The target is the flagellar protein FlbD from Eubacteriales. The site is a surface of strands and loops that mixes hydrophobic side chains with threonines and charged residues.

Target sequence: MIFLTKLDGKEFLLNELMIESVTETPDTVITLSNGHTYIVRESMKELQNKILEYNRRRRRFGRKAAADGQEPLT

Starting antibody Fv: VH: QVQLVQSGAEMKKPGSSVKVSCKASGGTSRLSRIDWVRQAPGQGLEWMGGIYINYGYPKYAEKFQGRLTITADRATNTAYMELSSLRFEDTAIYYCARLLIIDNIPIHFDYWGQGTLVTVSS VL: DIVMTQSPLSLPVTPGEPASISCRSNQSPDIINGNTYLNWYLQRPGQSPQVLIYFVSNRAPGVPDRFSGSGSGTDFTLKISRVEAEDVGVYYCMQAAPGQYTFGPGTKVDIK

Numbering is sequential along each chain; residues marked VH or VL are the binder's, and all others are the target's. Every structure, and every gain, loss or lack of change in binding, is estimated by computation rather than measured.

Initially, VH Arg33 forms a salt bridge with Asp27, CDR-H2 covers Leu7, and CDR-H3 lies along the strand around Thr37. The VL loops gather around Thr25.

Against the target, VH Y55L is predicted to make a worse binder. In CDR-H2, VH Tyr55 rests against Leu7 and Asp8. Leucine may cover them less well than a ring, but this candidate cannot be reliably placed.

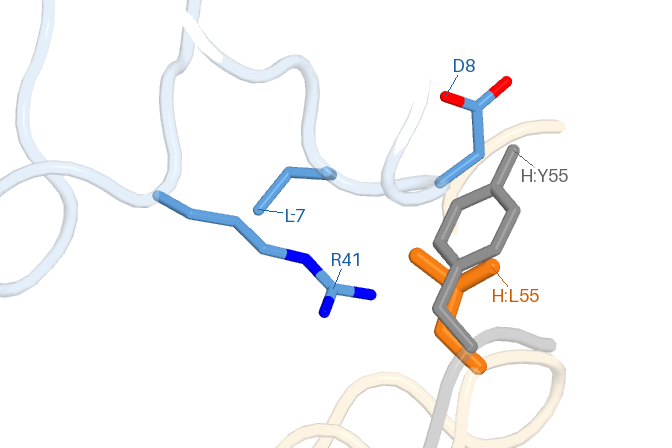
VH Y55L is shown near Leu7, Asp8 and Arg41, with the old side chain gray, the new one orange and target residues blue. Throughout, dashed lines are the polar contacts of just the one model drawn; only those that persist from model to model count as bonds in the text.

If VH L31I + VL I32G is introduced, the target is expected to find the binder a far looser partner. VH Leu31 only grazes Leu7, whereas VL Ile32 in CDR-L1 sits against Thr25 and Val29. Losing that packing is a plausible cause, though the pose is uncertain and neither edit is tested alone.

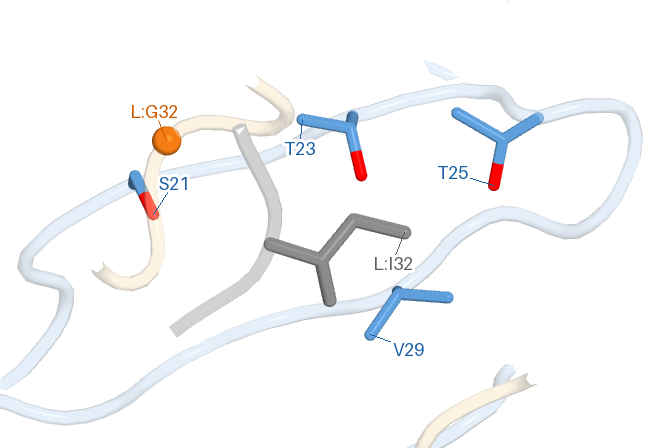
VL I32G is laid onto the earlier pose beside Thr23, Thr25 and Val29.

Here VH Y55W keeps predicted binding about steady. Tryptophan meets Leu7 and Asp8 as tyrosine does, suggesting that either ring serves in this pose. The starting design is retained.

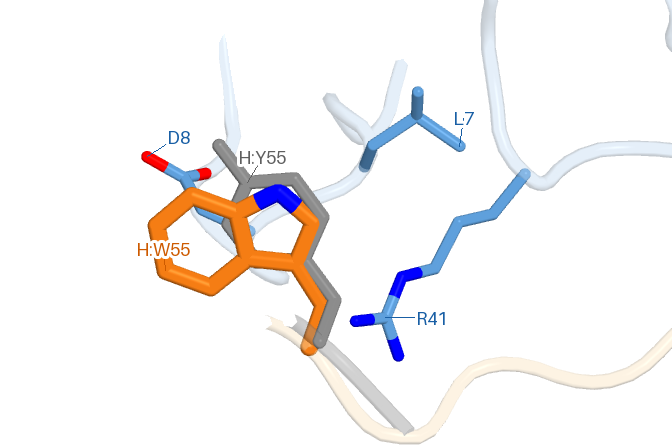
VH Y55W is shown with Leu7, Asp8 and Arg41.

The next candidate models VL Y101S, which appears to impair binding. In CDR-L3, VL Tyr101 hydrogen-bonds to the Thr25 backbone and lies against Thr25 and Pro26. Serine is probably too short for either role, although no dependable pose emerges.

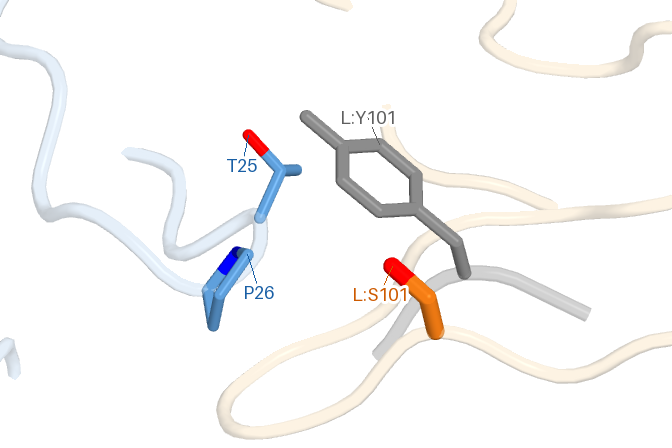
VL Y101S is shown beside Thr25 and Pro26.

VH Y57F makes for a better predicted binder and is carried forward. This CDR-H2 ring keeps its packing against Leu7 and Arg41 while losing a hydrogen bond to the Arg41 backbone. That bond may not repay the cost of removing water from the hydroxyl.

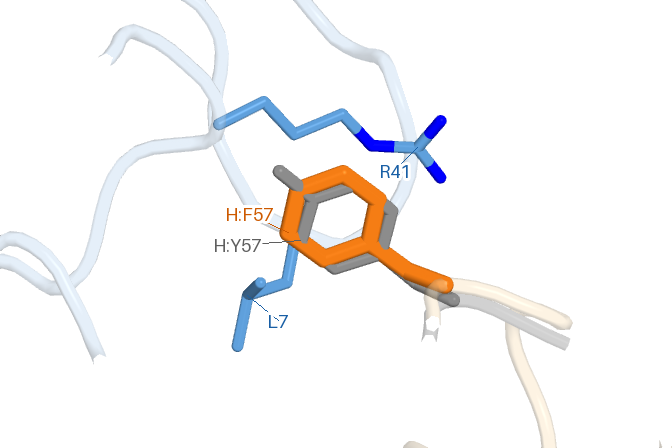
VH Y57F is shown with Leu7 and Arg41.

With VH Y55K + I105V, the binder is expected to be a far looser partner than the best design so far. VH Lys55 still meets Leu7 and Asp8, but VH Val105 in CDR-H3 loses isoleucine's contact with Thr37. Either that loss or a positive charge near Arg41 could contribute.

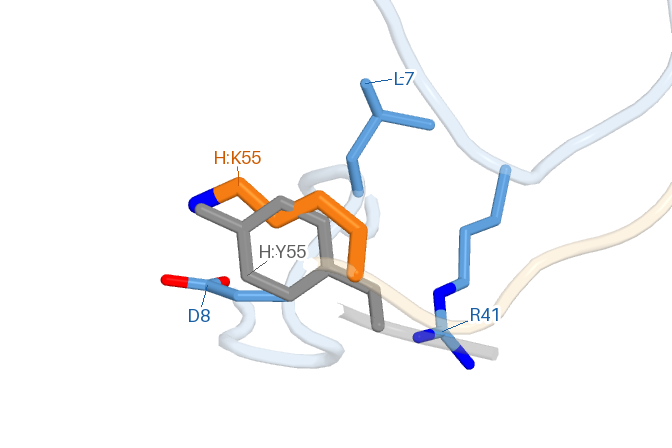
VH Y55K is shown near Leu7, Asp8 and Arg41.

Here VH Y52F + VL D30P raises predicted binding, and both edits are kept. VH Phe52 in CDR-H2 gives up tyrosine's contacts with Leu7 and Asp27, including the hydrogen bond to Asp27, and settles against Arg41. VL Pro30 in CDR-L1 retains Thr25 but leaves Thr23.

The pose shifts: VH Phe57 trades Leu7 for Glu42, the VH Asn54 backbone hydrogen-bonds to Arg41, VH Lys59 meets Asp27, and VH Tyr55 leaves Leu7 and Asp8. Removing the hydroxyl may free CDR-H2 to move, but the two edits' contributions cannot be separated.

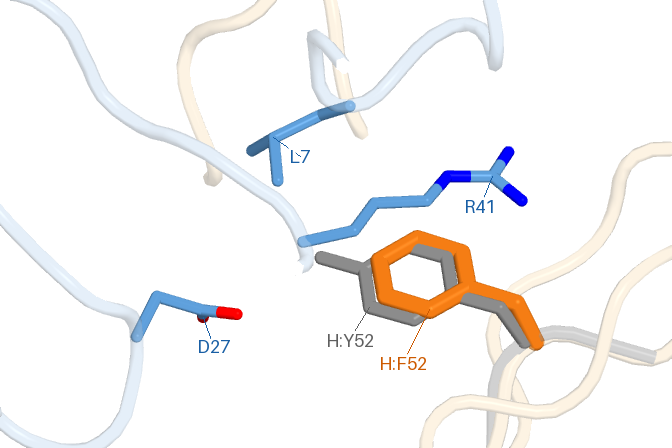
VH Y52F is shown with Leu7, Asp27 and Arg41, the earlier binder laid onto the candidate's pose.

When modeled, VH I101L appears to weaken binding. Both side chains reach Leu7 from CDR-H3, so the local contact does not explain the drop. Elsewhere, VH Asn54 loses its backbone bond to Arg41, although CDR-H2 gains some packing.

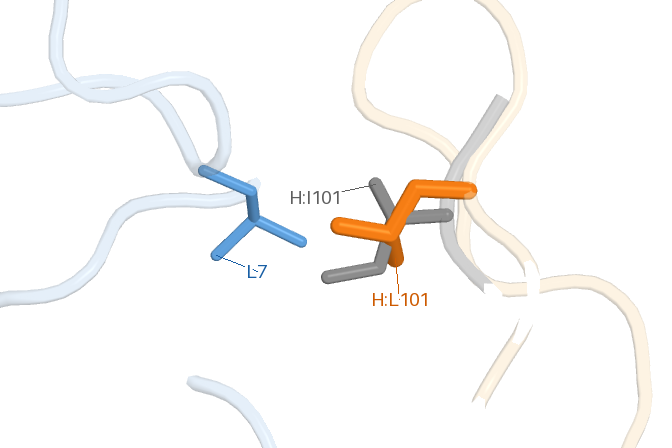
VH I101L is shown beside Leu7.

Against the target, VH L99A + VL A96V makes for a far worse predicted binder. VH Ala99 loses leucine's marginal contact with Asp27, while VL Val96 in CDR-L3 stays against Thr25. The pose shifts, drawing CDR-H2 from Arg41 and Glu42 toward Leu7 and Asp27. Reduced support within CDR-H3 or added bulk at Thr25 might be responsible.

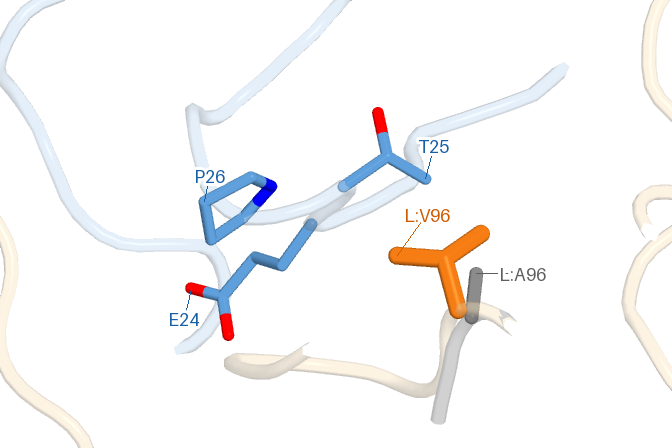
VL A96V is shown with Glu24, Thr25 and Pro26 in the candidate's pose.

If VH I101Y + VL I32L is engineered in, a much looser partnership is predicted. VH Tyr101 exchanges packing against Leu7 for Ile39 and a hydrogen bond to Asp27. VL Leu32 meets Thr23, whereas isoleucine covers Val29 and Ile39. The binder shifts and loses contacts with Arg41 and Glu42, which the new bond apparently cannot offset.

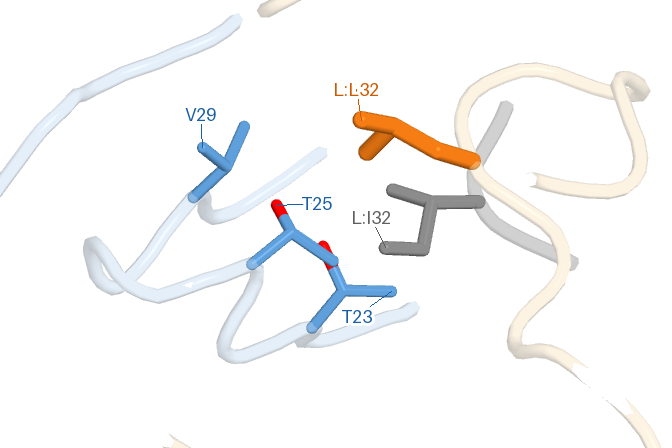
VL I32L is shown with Thr23, Thr25 and Val29 in the candidate's pose.

Here VH F57L lowers computed binding. Phenylalanine lies against Arg41 and Glu42, but leucine only brushes Arg41 and Glu46, and the VH Asn54 backbone bond disappears. The reach and flat face of a ring seem to matter here.

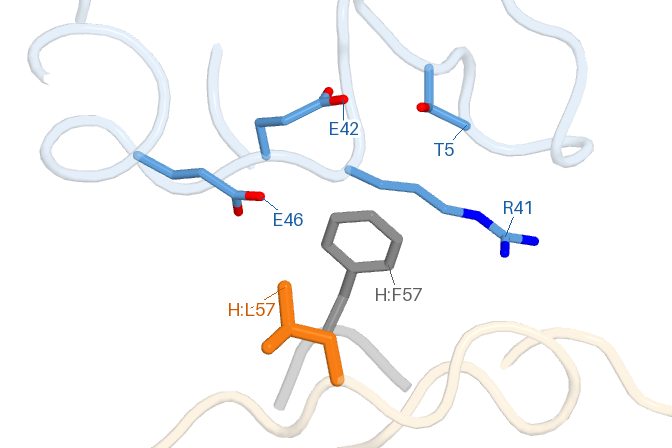
VH F57L is shown near Arg41, Glu42 and Glu46.

The modeled change in this case is VH F52L + F57Y, and it appears to impair binding. Both residues still touch Arg41, but VH Tyr57 lacks the Glu42 contact. Hydrogen bonds from VH Asn54 to Arg41 and VH Asn104 to Asp8 also vanish. This fits the earlier preference for VH Phe57, without isolating either edit.

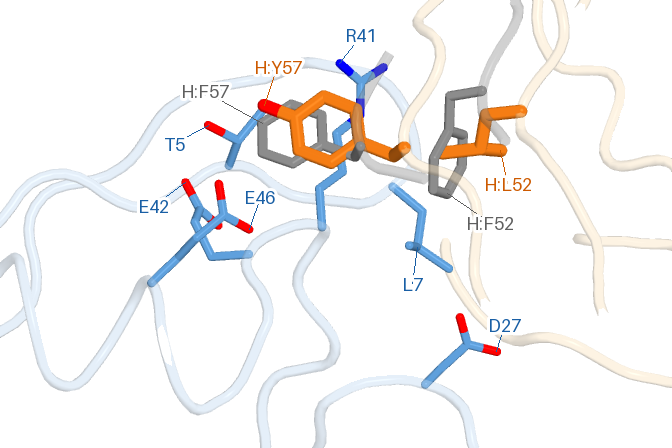
VH F52L + F57Y is shown with Leu7, Asp27, Arg41 and Glu42.

VH F52Y + VL P98Y is predicted to make a far worse binder. The restored VH Tyr52 bonds to Asp27 again, and CDR-H2 returns toward Leu7, losing contacts with Arg41 and Glu42. VL Tyr98 in CDR-L3, like the proline, only skims the target. The hydroxyl may therefore steer the pose, although replacing a loop proline could carry its own cost.

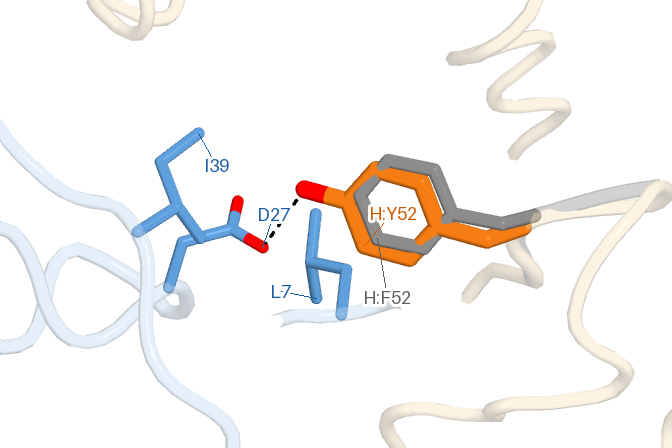
VH F52Y is shown with Leu7, Asp27 and Ile39 in the candidate's pose.

With VL N33H, the target is expected to find the binder an essentially unchanged partner. In CDR-L1, asparagine scarcely reaches Thr37 and Ile39, while histidine packs against both and hydrogen-bonds to the Thr37 side chain and backbone. The added contacts bring no evident benefit, and the edit is not kept.

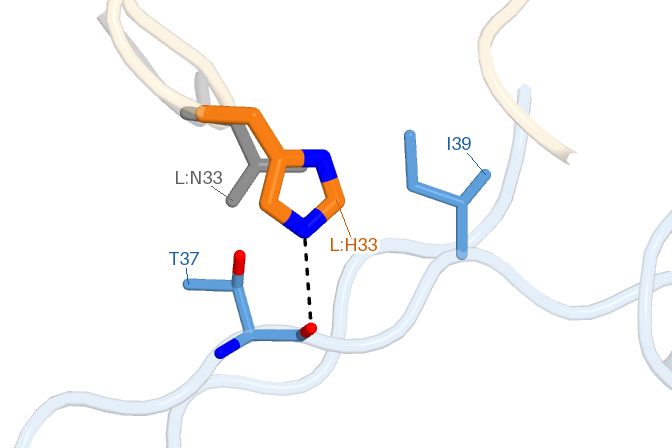
VL N33H is shown beside Thr37 and Ile39.

Here VH N54K reduces predicted binding. The backbone bond to Arg41 is lost, lysine finds no lasting partner, and VH Phe57 leaves Glu42. Repulsion between lysine and Arg41 is a reasonable explanation.

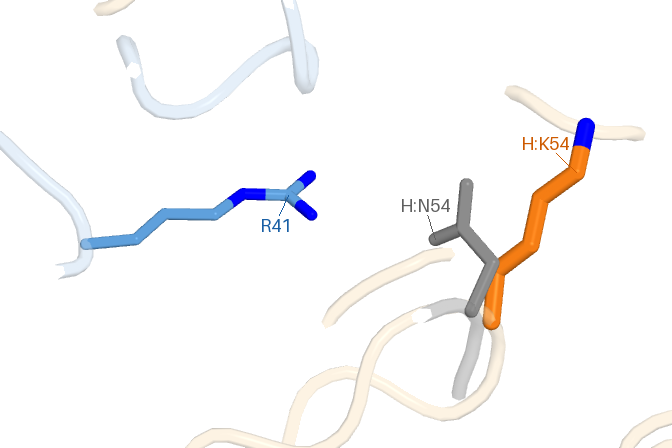
VH N54K is shown with Arg41.

The next candidate models VH Y55D, which appears to enhance binding and is carried forward. VH Tyr55 has no stable contact in the current pose, whereas aspartate packs against Arg41 and forms a salt bridge with it. VH Lys59 gains packing and a backbone hydrogen bond at Pro26. Charge pairing probably helps outweigh the loss of the VH Asn54 backbone bond.

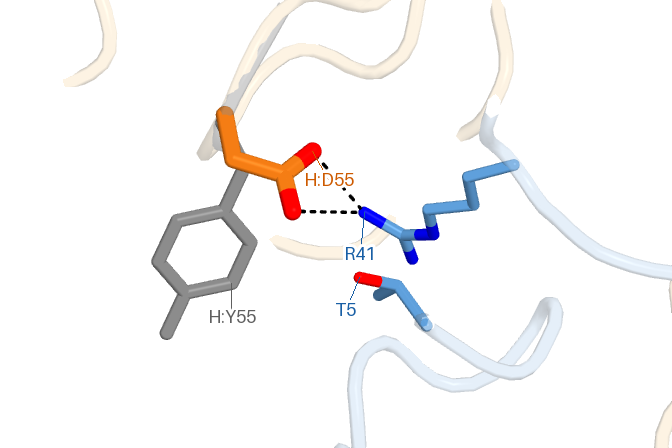
VH Y55D is shown near Thr5 and Arg41.

Against the target, VH F52W + N104D makes for a far worse predicted binder. VH Trp52 keeps Arg41 and adds Leu7. In CDR-H3, VH Asp104 preserves the bonds to the Leu7 and Asp8 backbone, but replaces asparagine's hydrogen bond to the Asp8 side chain with a close pair of negative charges. Repulsion is a likely cause, though tryptophan's bulk may contribute.

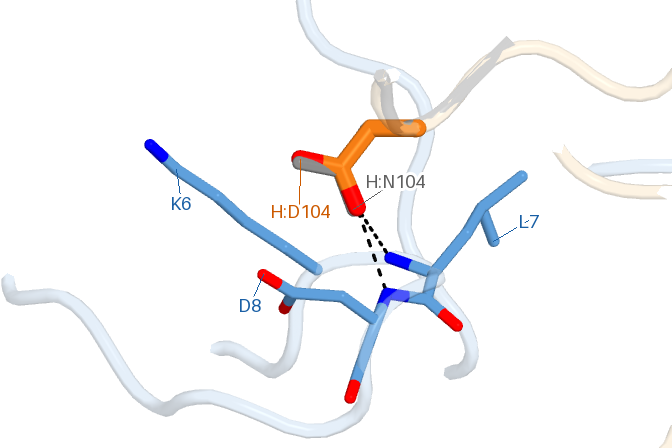
VH N104D is shown with Lys6, Leu7 and Asp8.

The best design overall carries VH Y52F + Y55D + Y57F and VL D30P. It is predicted to bind far better than the starting design, with a confidently modeled interface.

Final sequence: VH: QVQLVQSGAEMKKPGSSVKVSCKASGGTSRLSRIDWVRQAPGQGLEWMGGIFINDGFPKYAEKFQGRLTITADRATNTAYMELSSLRFEDTAIYYCARLLIIDNIPIHFDYWGQGTLVTVSS VL: DIVMTQSPLSLPVTPGEPASISCRSNQSPPIINGNTYLNWYLQRPGQSPQVLIYFVSNRAPGVPDRFSGSGSGTDFTLKISRVEAEDVGVYYCMQAAPGQYTFGPGTKVDIK

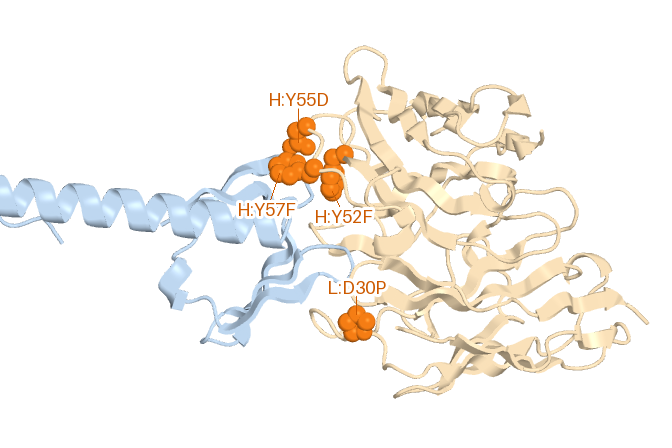
The final complex shows the target in pale blue and the binder in pale orange, with side chains that differ from the start as orange spheres.

The predictions favor a CDR-H2 built around Arg41, with phenylalanines at VH 52 and 57, a hydrogen-bonding asparagine at VH 54, and aspartate at VH 55 once the loop sits in this pose. In CDR-H3, they favor VH Ile101 against Leu7 and neutral VH Asn104 beside Asp8. VH Arg33 pairs with Asp27, VL Tyr101 covers Pro26, and VL Ile32 covers Val29 and Ile39, while compact VL Pro30 and VL Ala96 meet Thr25.

The predictions disfavor lysine near Arg41, smaller replacements for the rings at VH 57 and VL 101, and leucine at VH 101. Paired edits suggest, less certainly, avoiding an acid beside Asp8, a hydroxyl at VH 52, extra bulk at VL 96 and replacement of VL Ile32.